The target is a PTS EIIB type-3 domain-containing protein from Vagococcus.

Target sequence: MKKAILIYGPTPILFGIGNNKKLVKAVQTKINEEGLHWEFDFDSTESDPEAILKQGNALIVVLPTLELTFDKSLLPQDQLLQLSSLEYHQNDISRIIAFMKKN

Starting binder: MREERRRFFRIIRKFYNALERLAERLRGRDSEELEEAYDRFYTAYVAFRRVFVRLFFGDPGRRERRRYRESLLGLIARLLELEEELLRLIEEQ

Backbone model:
Amino acid sequence: MKKAILIYGPTPILFGIGNNKKLVKAVQTKINEEGLHWEFDFDSTESDPEAILKQGNALIVVLPTLELTFDKSLLPQDQLLQLSSLEYHQNDISRIIAFMKKN
Amino acid sequence: MREERRRFFRIIRKFYNALERLAERLRGRDSEELEEAYDRFYTAYVAFRRVFVRLFFGDPGRRERRRYRESLLGLIARLLELEEELLRLIEEQ
């Protein structure tokens, strides 16, 4: 069972976060529908790259809000997926699922 | 104070709804120009939301409050410009 996480930001107070929950649910539903041996959930490390690395996540998905502010240089680049603003608002999970199928 | 927060929050919701509507209008369009314009609009929205949080939930001092209010007004103007630009580009393509 491999783990993937969504990096959504260090701020605990979010409003209008329905798209984040919608994204996570869509990926979880697709995982179950296709029998993929993956888990997908929200980041619990407060976006700390060292803690994220120590969790042994096989895929790290980063929201477009963090494209310029989250320090991705400390993470394995081949396990990192930066979502575009359009992917996010279109709830387009296809690159996430393709990664899970290939790995 | 509470009234001002409600007014800015309603503006946040209006621009968020616009982002969703425009994302749907862009579905299936393979245009780098449209995608870049959407990203500019989205980036300004994120900046606006961030300043809103700082003003109303960050406990700013008096001078900071004035600066944040001015920034919110400027970002509204910017968001209107970016939305209009994106709509124009959609009509052209």
């Amino acid at each position: 069972m491999k783990k993937a996480i969504l990096i959504y930001g260090p701020t605990p107070i979010l409003f209008g976060i329905g798209n984040n929950k919608k994204l996570v649910k869509a990926v979880q539903t697709k995982i179950n529908e296709e029998g993929l041996h993956w888990e997908f959930d929200f980041d619990s490390t407060e976006s700390d790259p060292e803690a994220i690395l120590k969790q042994g996540n096989a895929l790290i998905v980063v929201l477009p809000t963090l494209e310029l502010t989250f320090d991705k240089s400390l993470l394995p680049q081949d396990q990192l997926l930066q979502l575009s603003s359009l992917e996010y608002h279109q709830n387009d999970i296809s690159r996430i699922i393709a990664f899970m199928k290939k790995n | 104070m509470r009234e001002e927060r409600r007014r800015f929050f309603r503006i946040i919701r209006k621009f968020y709804n616009a982002l969703e509507r425009l994302a749907e209008r862009l579905r299936g369009r393979d245009s780098e120009e449209l995608e870049e314009a959407y990203d500019r609009f989205y980036t300004a929205y994120v900046a606006f939301r961030r300043v809103f949080v700082r003003l109303f939930f960050g406990d700013p001092g008096r001078r900071e409050r004035r600066r944040y209010r001015e920034s919110l007004l400027g970002l509204i103007a910017r968001l209107l410009e970016l939305e209009e630009e994106l709509l124009r580009l959609i009509e052209e393509q």

Every structure here, and every gain, loss or tie in binding, is a computational estimate rather than a measurement.

The first variant changes D to Q at position 39, in the binder's second helix, and the predicted verdict is neutral for binding. Both side chains hydrogen-bond to target S85, so the negative charge seems dispensable. The starting binder remains the best design so far.

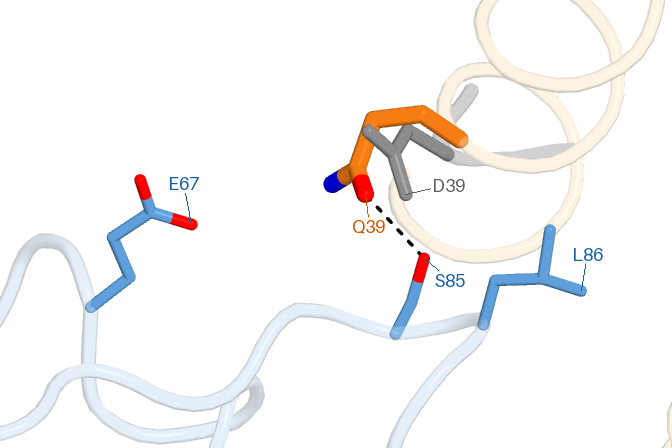
D to Q at position 39 near target E67, S85 and L86, with the old side chain gray, the new one orange and target residues blue. Each close-up shows one of several predicted models, with close polar atoms joined by dashes; the text counts only contacts that most of the models share.

Swapped into the first helix together, I to L at position 12, L to F at 19 and L to V at 26 sharply impair predicted binding. The original residues rest against target F15, H89 and L86, respectively. All stay hydrophobic but change shape, and with no reliable pose, blame can't be assigned. They are dropped.

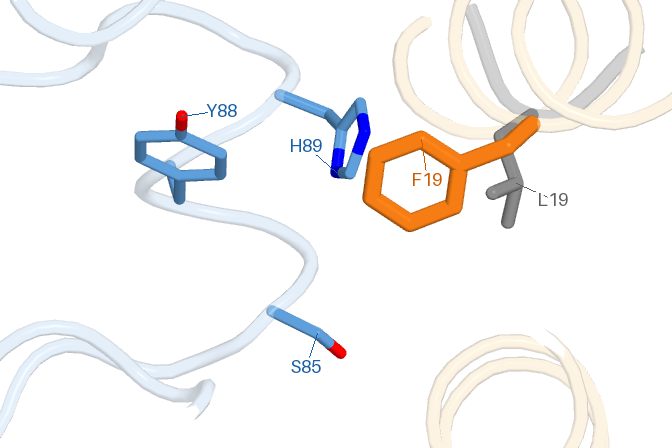
L to F at position 19, overlaid on the earlier pose, near target S85, Y88 and H89.

Alone, L to F at position 26 is predicted to be strongly affinity-reducing. The leucine sits against target L86, and the variant has no trustworthy placement. A rigid aromatic ring may be too bulky there, so leucine stays.

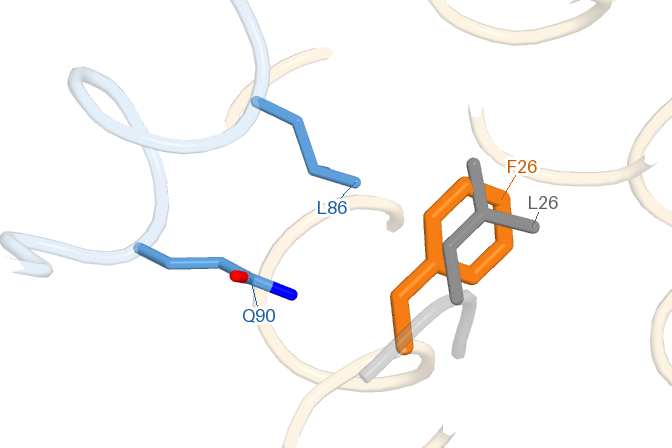
L to F at position 26 near target L86 and Q90.

For R to I at position 49, in the second helix, the modelled verdict is stabilizing. Arginine touches target F15, whereas isoleucine meets target L14. Binder R13 and Y16 pick up F15 as F52 and V53 release it, and Y16 also reaches target G16. An uncharged, hydrophobic side chain probably suits this greasy loop better. This becomes the best design so far.

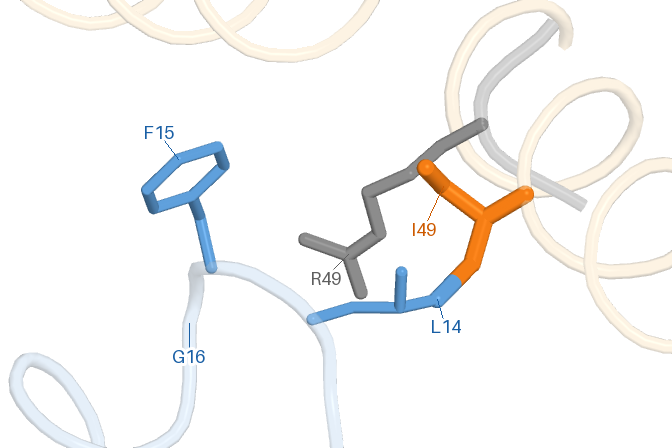
R to I at position 49 near target L14, F15 and G16.

Introducing F to Y at position 9, A to S at 23 and R to A at 50 weakens predicted binding. Y9 keeps target F15, and S23 keeps target H89 and the backbone hydrogen bond to Q90. A50 gives up a marginal touch on target T65 and T69. Binder Y42 gains a hydrogen bond to the T65 backbone, while I49 loses target L14. No single cause stands out, and the set is discarded.

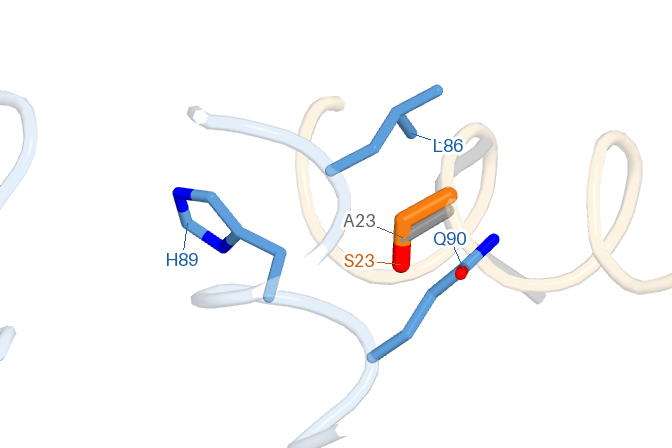
A to S at position 23 near target L86, H89 and Q90.

The combination of I to G at position 12, E to N at 20 and L to E at 80 is predicted to be affinity-enhancing. Glycine only grazes target F15, where isoleucine packed. Position 20 brushes target N19 and H89 either way, and position 80, in the third helix, has no lasting target contact. The contacts don't explain the gain, but all three carry forward.

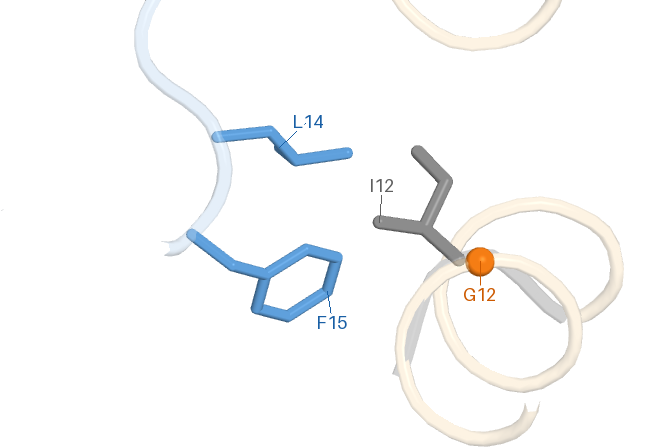
I to G at position 12 near target L14 and F15.

With F to A at position 9, R to H at 13 and A to L at 23, the computed verdict is heavily destabilizing. Binder F9 had covered target L14 and F15, R13 lay on F15, and A23 sat against target H89 and Q90. No dependable pose emerges. Crowding at 23 is plausible but not isolated, and none is kept.

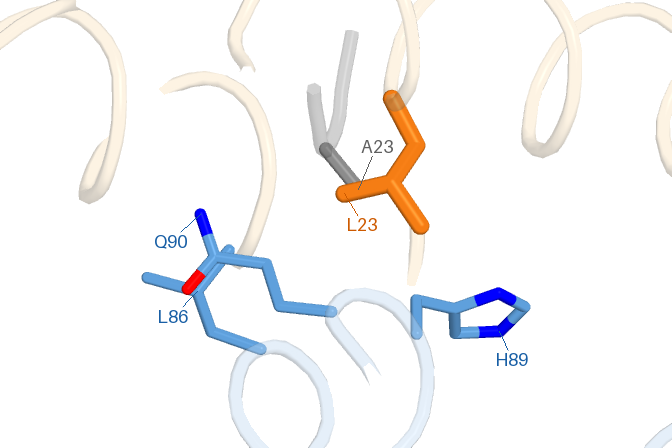
A to L at position 23 near target L86, H89 and Q90.

Putting in G to K at position 12, A to Q at 23 and D to Q at 39 greatly impairs predicted binding, leaving no credible complex. Glutamine at 39 was harmless earlier, so suspicion falls on the two small residues that grew, beside target F15 and H89. The best design so far is unchanged.

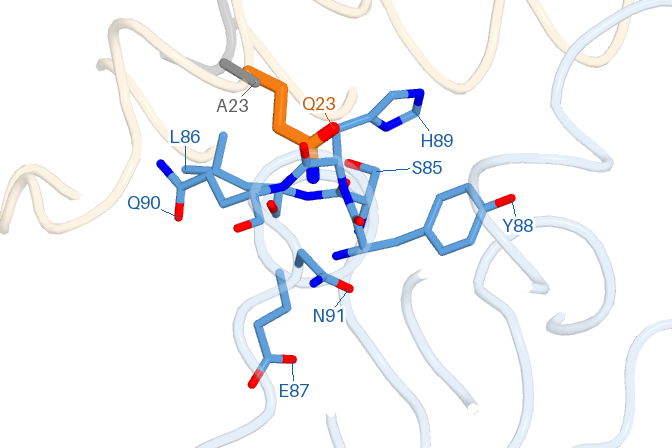
A to Q at position 23, overlaid on the earlier pose, near target S85 through N91.

Together, N to E at position 20, L to I at 26 and Y to D at 42 come out as affinity-reducing in the prediction. E20 just brushes target H89, and I26 still meets target L86. Y42 had spanned target P64, T65, S85 and H89, but aspartate reaches only S85, with a hydrogen bond. Binder Y16 gains packing on H89 but loses its bond to target N19, Y38 loses its bond to H89, and F9 leaves target L14. Losing the broad ring is a likely, unproven cause, and the variant is set aside.

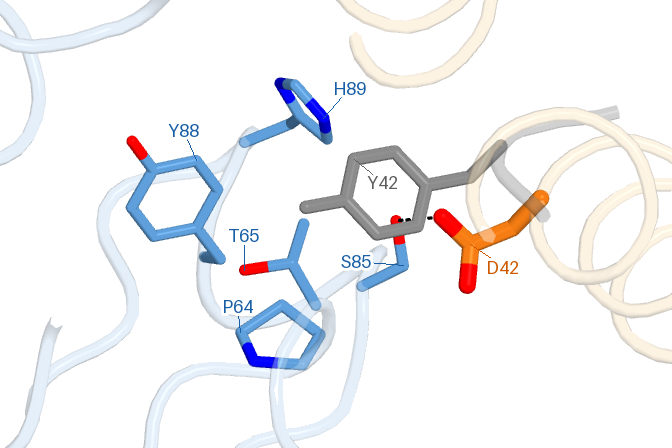
Y to D at position 42 near target P64, T65, S85, Y88 and H89.

For R to L at position 13, the predicted verdict is severely destabilizing. Arginine lies against target F15, and although leucine seems a natural partner for that ring, the variant can't be placed reliably. Its branched shape may fit poorly here. Arginine is retained.

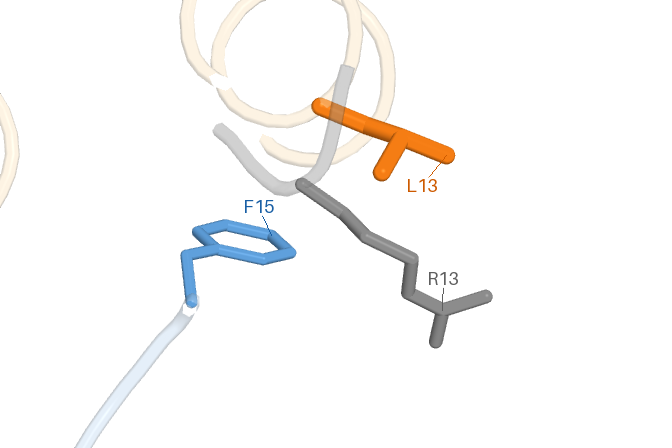
R to L at position 13 near target F15.

Swapping D to V at position 39 boosts predicted binding. Valine gives up the hydrogen bond to target S85 and hardly touches it. Around target H89, binder Y16 gains packing and N20 a hydrogen bond, while Y38 loses its bond. The benefit may come from that rearrangement rather than from valine's own contact. This is now the best design so far.

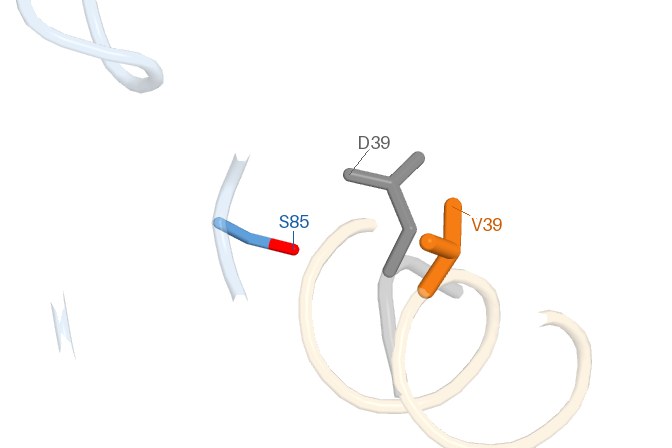
D to V at position 39 near target S85.

L to D at position 19 is expected to be strongly affinity-reducing. The binder's leucine packs against target H89, and the variant yields no convincing pose. Aspartate probably removes nonpolar cover and puts a charge where burial is costly. Leucine stays.

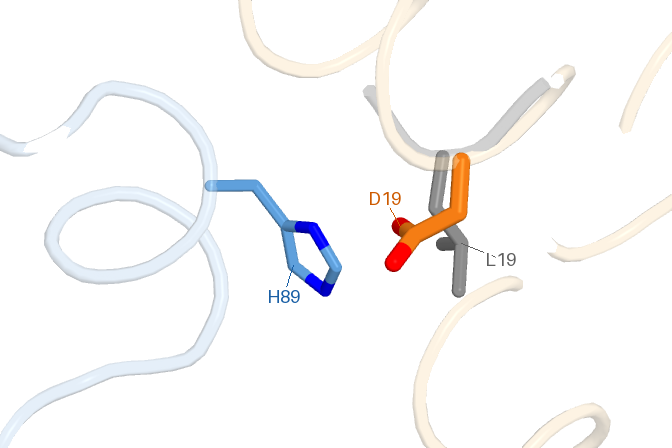
L to D at position 19, overlaid on the earlier pose, near target H89.

For A to L at position 23, R to H at 27 and I to L at 49, the modelled verdict is deeply destabilizing, without a reliable pose. Binder A23 and the loop residue R27 had both hydrogen-bonded to target Q90, while I49 lay against target P12 and F15. Enlarging 23 again accompanies a large drop, though never as a lone mutation. All are dropped.

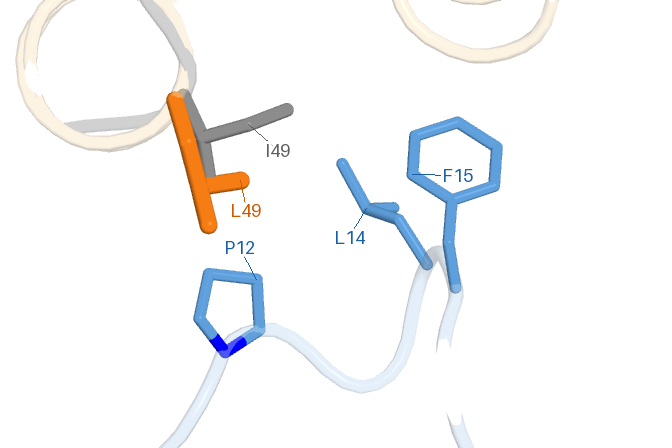
I to L at position 49, overlaid on the earlier pose, near target P12, L14 and F15.

In the first helix, Y to F at position 16 improves predicted binding. The ring keeps target F15, G16 and H89, and packs against target N19 instead of hydrogen-bonding to it. Binder R50 also loses a bond to the target's T65 backbone. The ring apparently matters more than the hydroxyl, which may be costly to bury. The mutation carries forward.

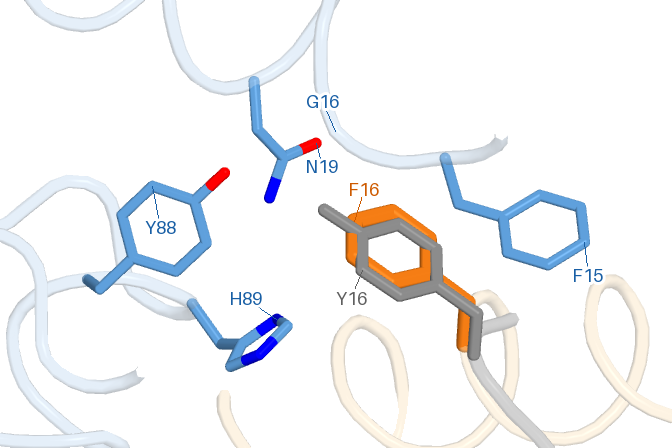
Y to F at position 16 near target F15, G16, N19, Y88 and H89.

Combined, F to N at position 9, R to G at 13 and F to W at 57 are predicted to be affinity-enhancing. N9 keeps target F15 but loses L14, and G13 only skims F15. W57, in the second helix, reaches target P12, where phenylalanine had no stable contact. Binder F16 adds target Y88, Y45 adds F15, and F52 moves from target L14 to I13. The target loop seems to settle differently, and arginine at 13 is evidently not essential in this setting. All three are kept, with the credit undivided.

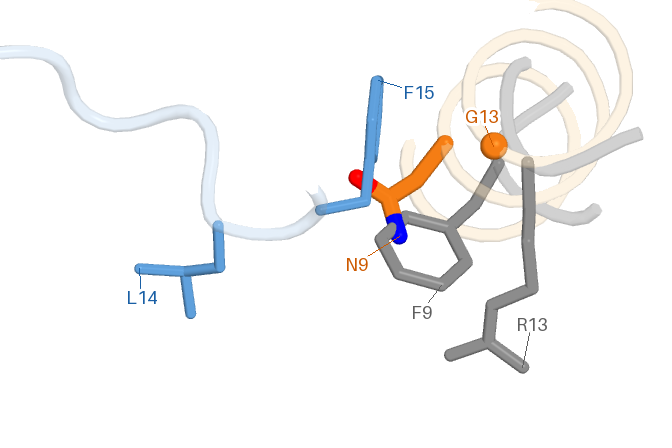
F to N at position 9 and R to G at 13 near target L14 and F15.

For E to D at position 24, the computed verdict is neutral. Glutamate only brushes target H89 and Q90, and the shorter aspartate just H89, as might be expected at the interface's edge. Glutamate stays.

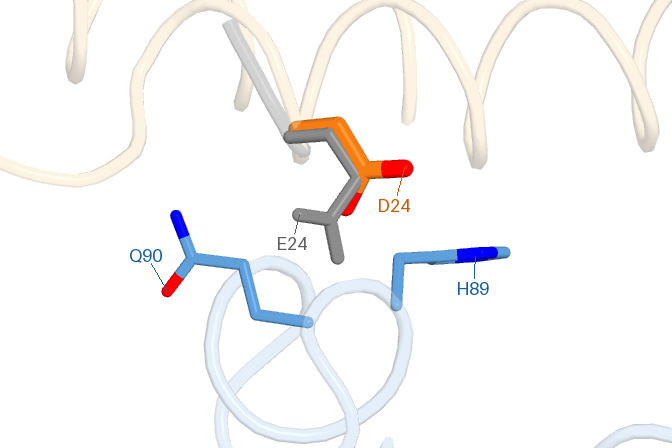
E to D at position 24 near target H89 and Q90.

Swapped into the best design so far, V to R at position 39 impairs predicted binding. Valine's faint contact with target S85 disappears, and arginine finds no steady partner. Binder I49, F52 and W57 gain target L14, while Y45 loses target F15, and F52 and V53 lose target I13. Glutamine was tolerated, so length alone is an unlikely cause, and positive charge may contribute. Valine is retained.

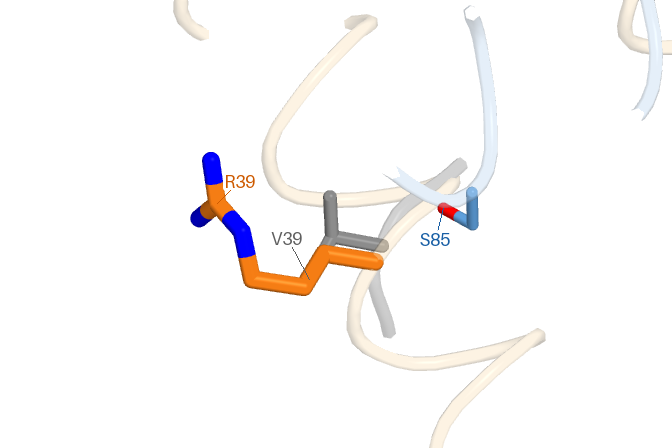
V to R at position 39 near target S85.

The overall best is the design that gained N9, G13 and W57 on top of I49, G12, N20, E80, V39 and F16. It is predicted to bind far better than the start, with a confidently modelled interface.

Final binder: MREERRRFNRIGGKFFNALNRLAERLRGRDSEELEEAYVRFYTAYVAFIRVFVRLFWGDPGRRERRRYRESLLGLIARLEELEEELLRLIEEQ

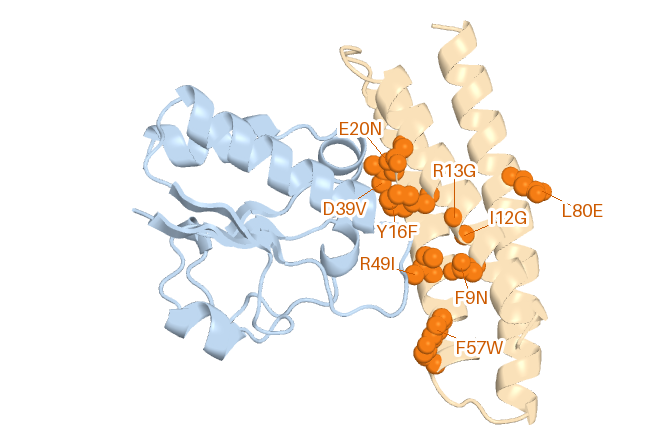
The final complex, with the target pale blue, the binder pale orange and side chains that differ from the start as orange spheres.

Against this target, the predictions favor covering two patches. The target's loop from P12 to G16 takes mostly hydrophobic partners: binder I49, Y45, F52, V53 and W57. Glycines at binder positions 12 and 13 are accommodated beside it, though neither was tested alone. Phenylalanine at binder position 16 bridges that loop to target N19, Y88 and H89.

On the target's helical patch from S85 to Q90, the predictions favor leucine at binder positions 19 and 26, probably a small alanine at 23, and tyrosine at 42, with Y38 and E35 adding packing. Binder N20 hydrogen-bonds to target N19 and H89, and R27 to the Q90 backbone. Valine does best among the residues tried at 39, so not every hydrogen bond is worth keeping.

The predictions argue against leucine at binder position 13, aspartate at 19, phenylalanine at 26, and arginine at 39 or 49. Less certainly, they also disfavor bulk at 23 and losing the ring at 42.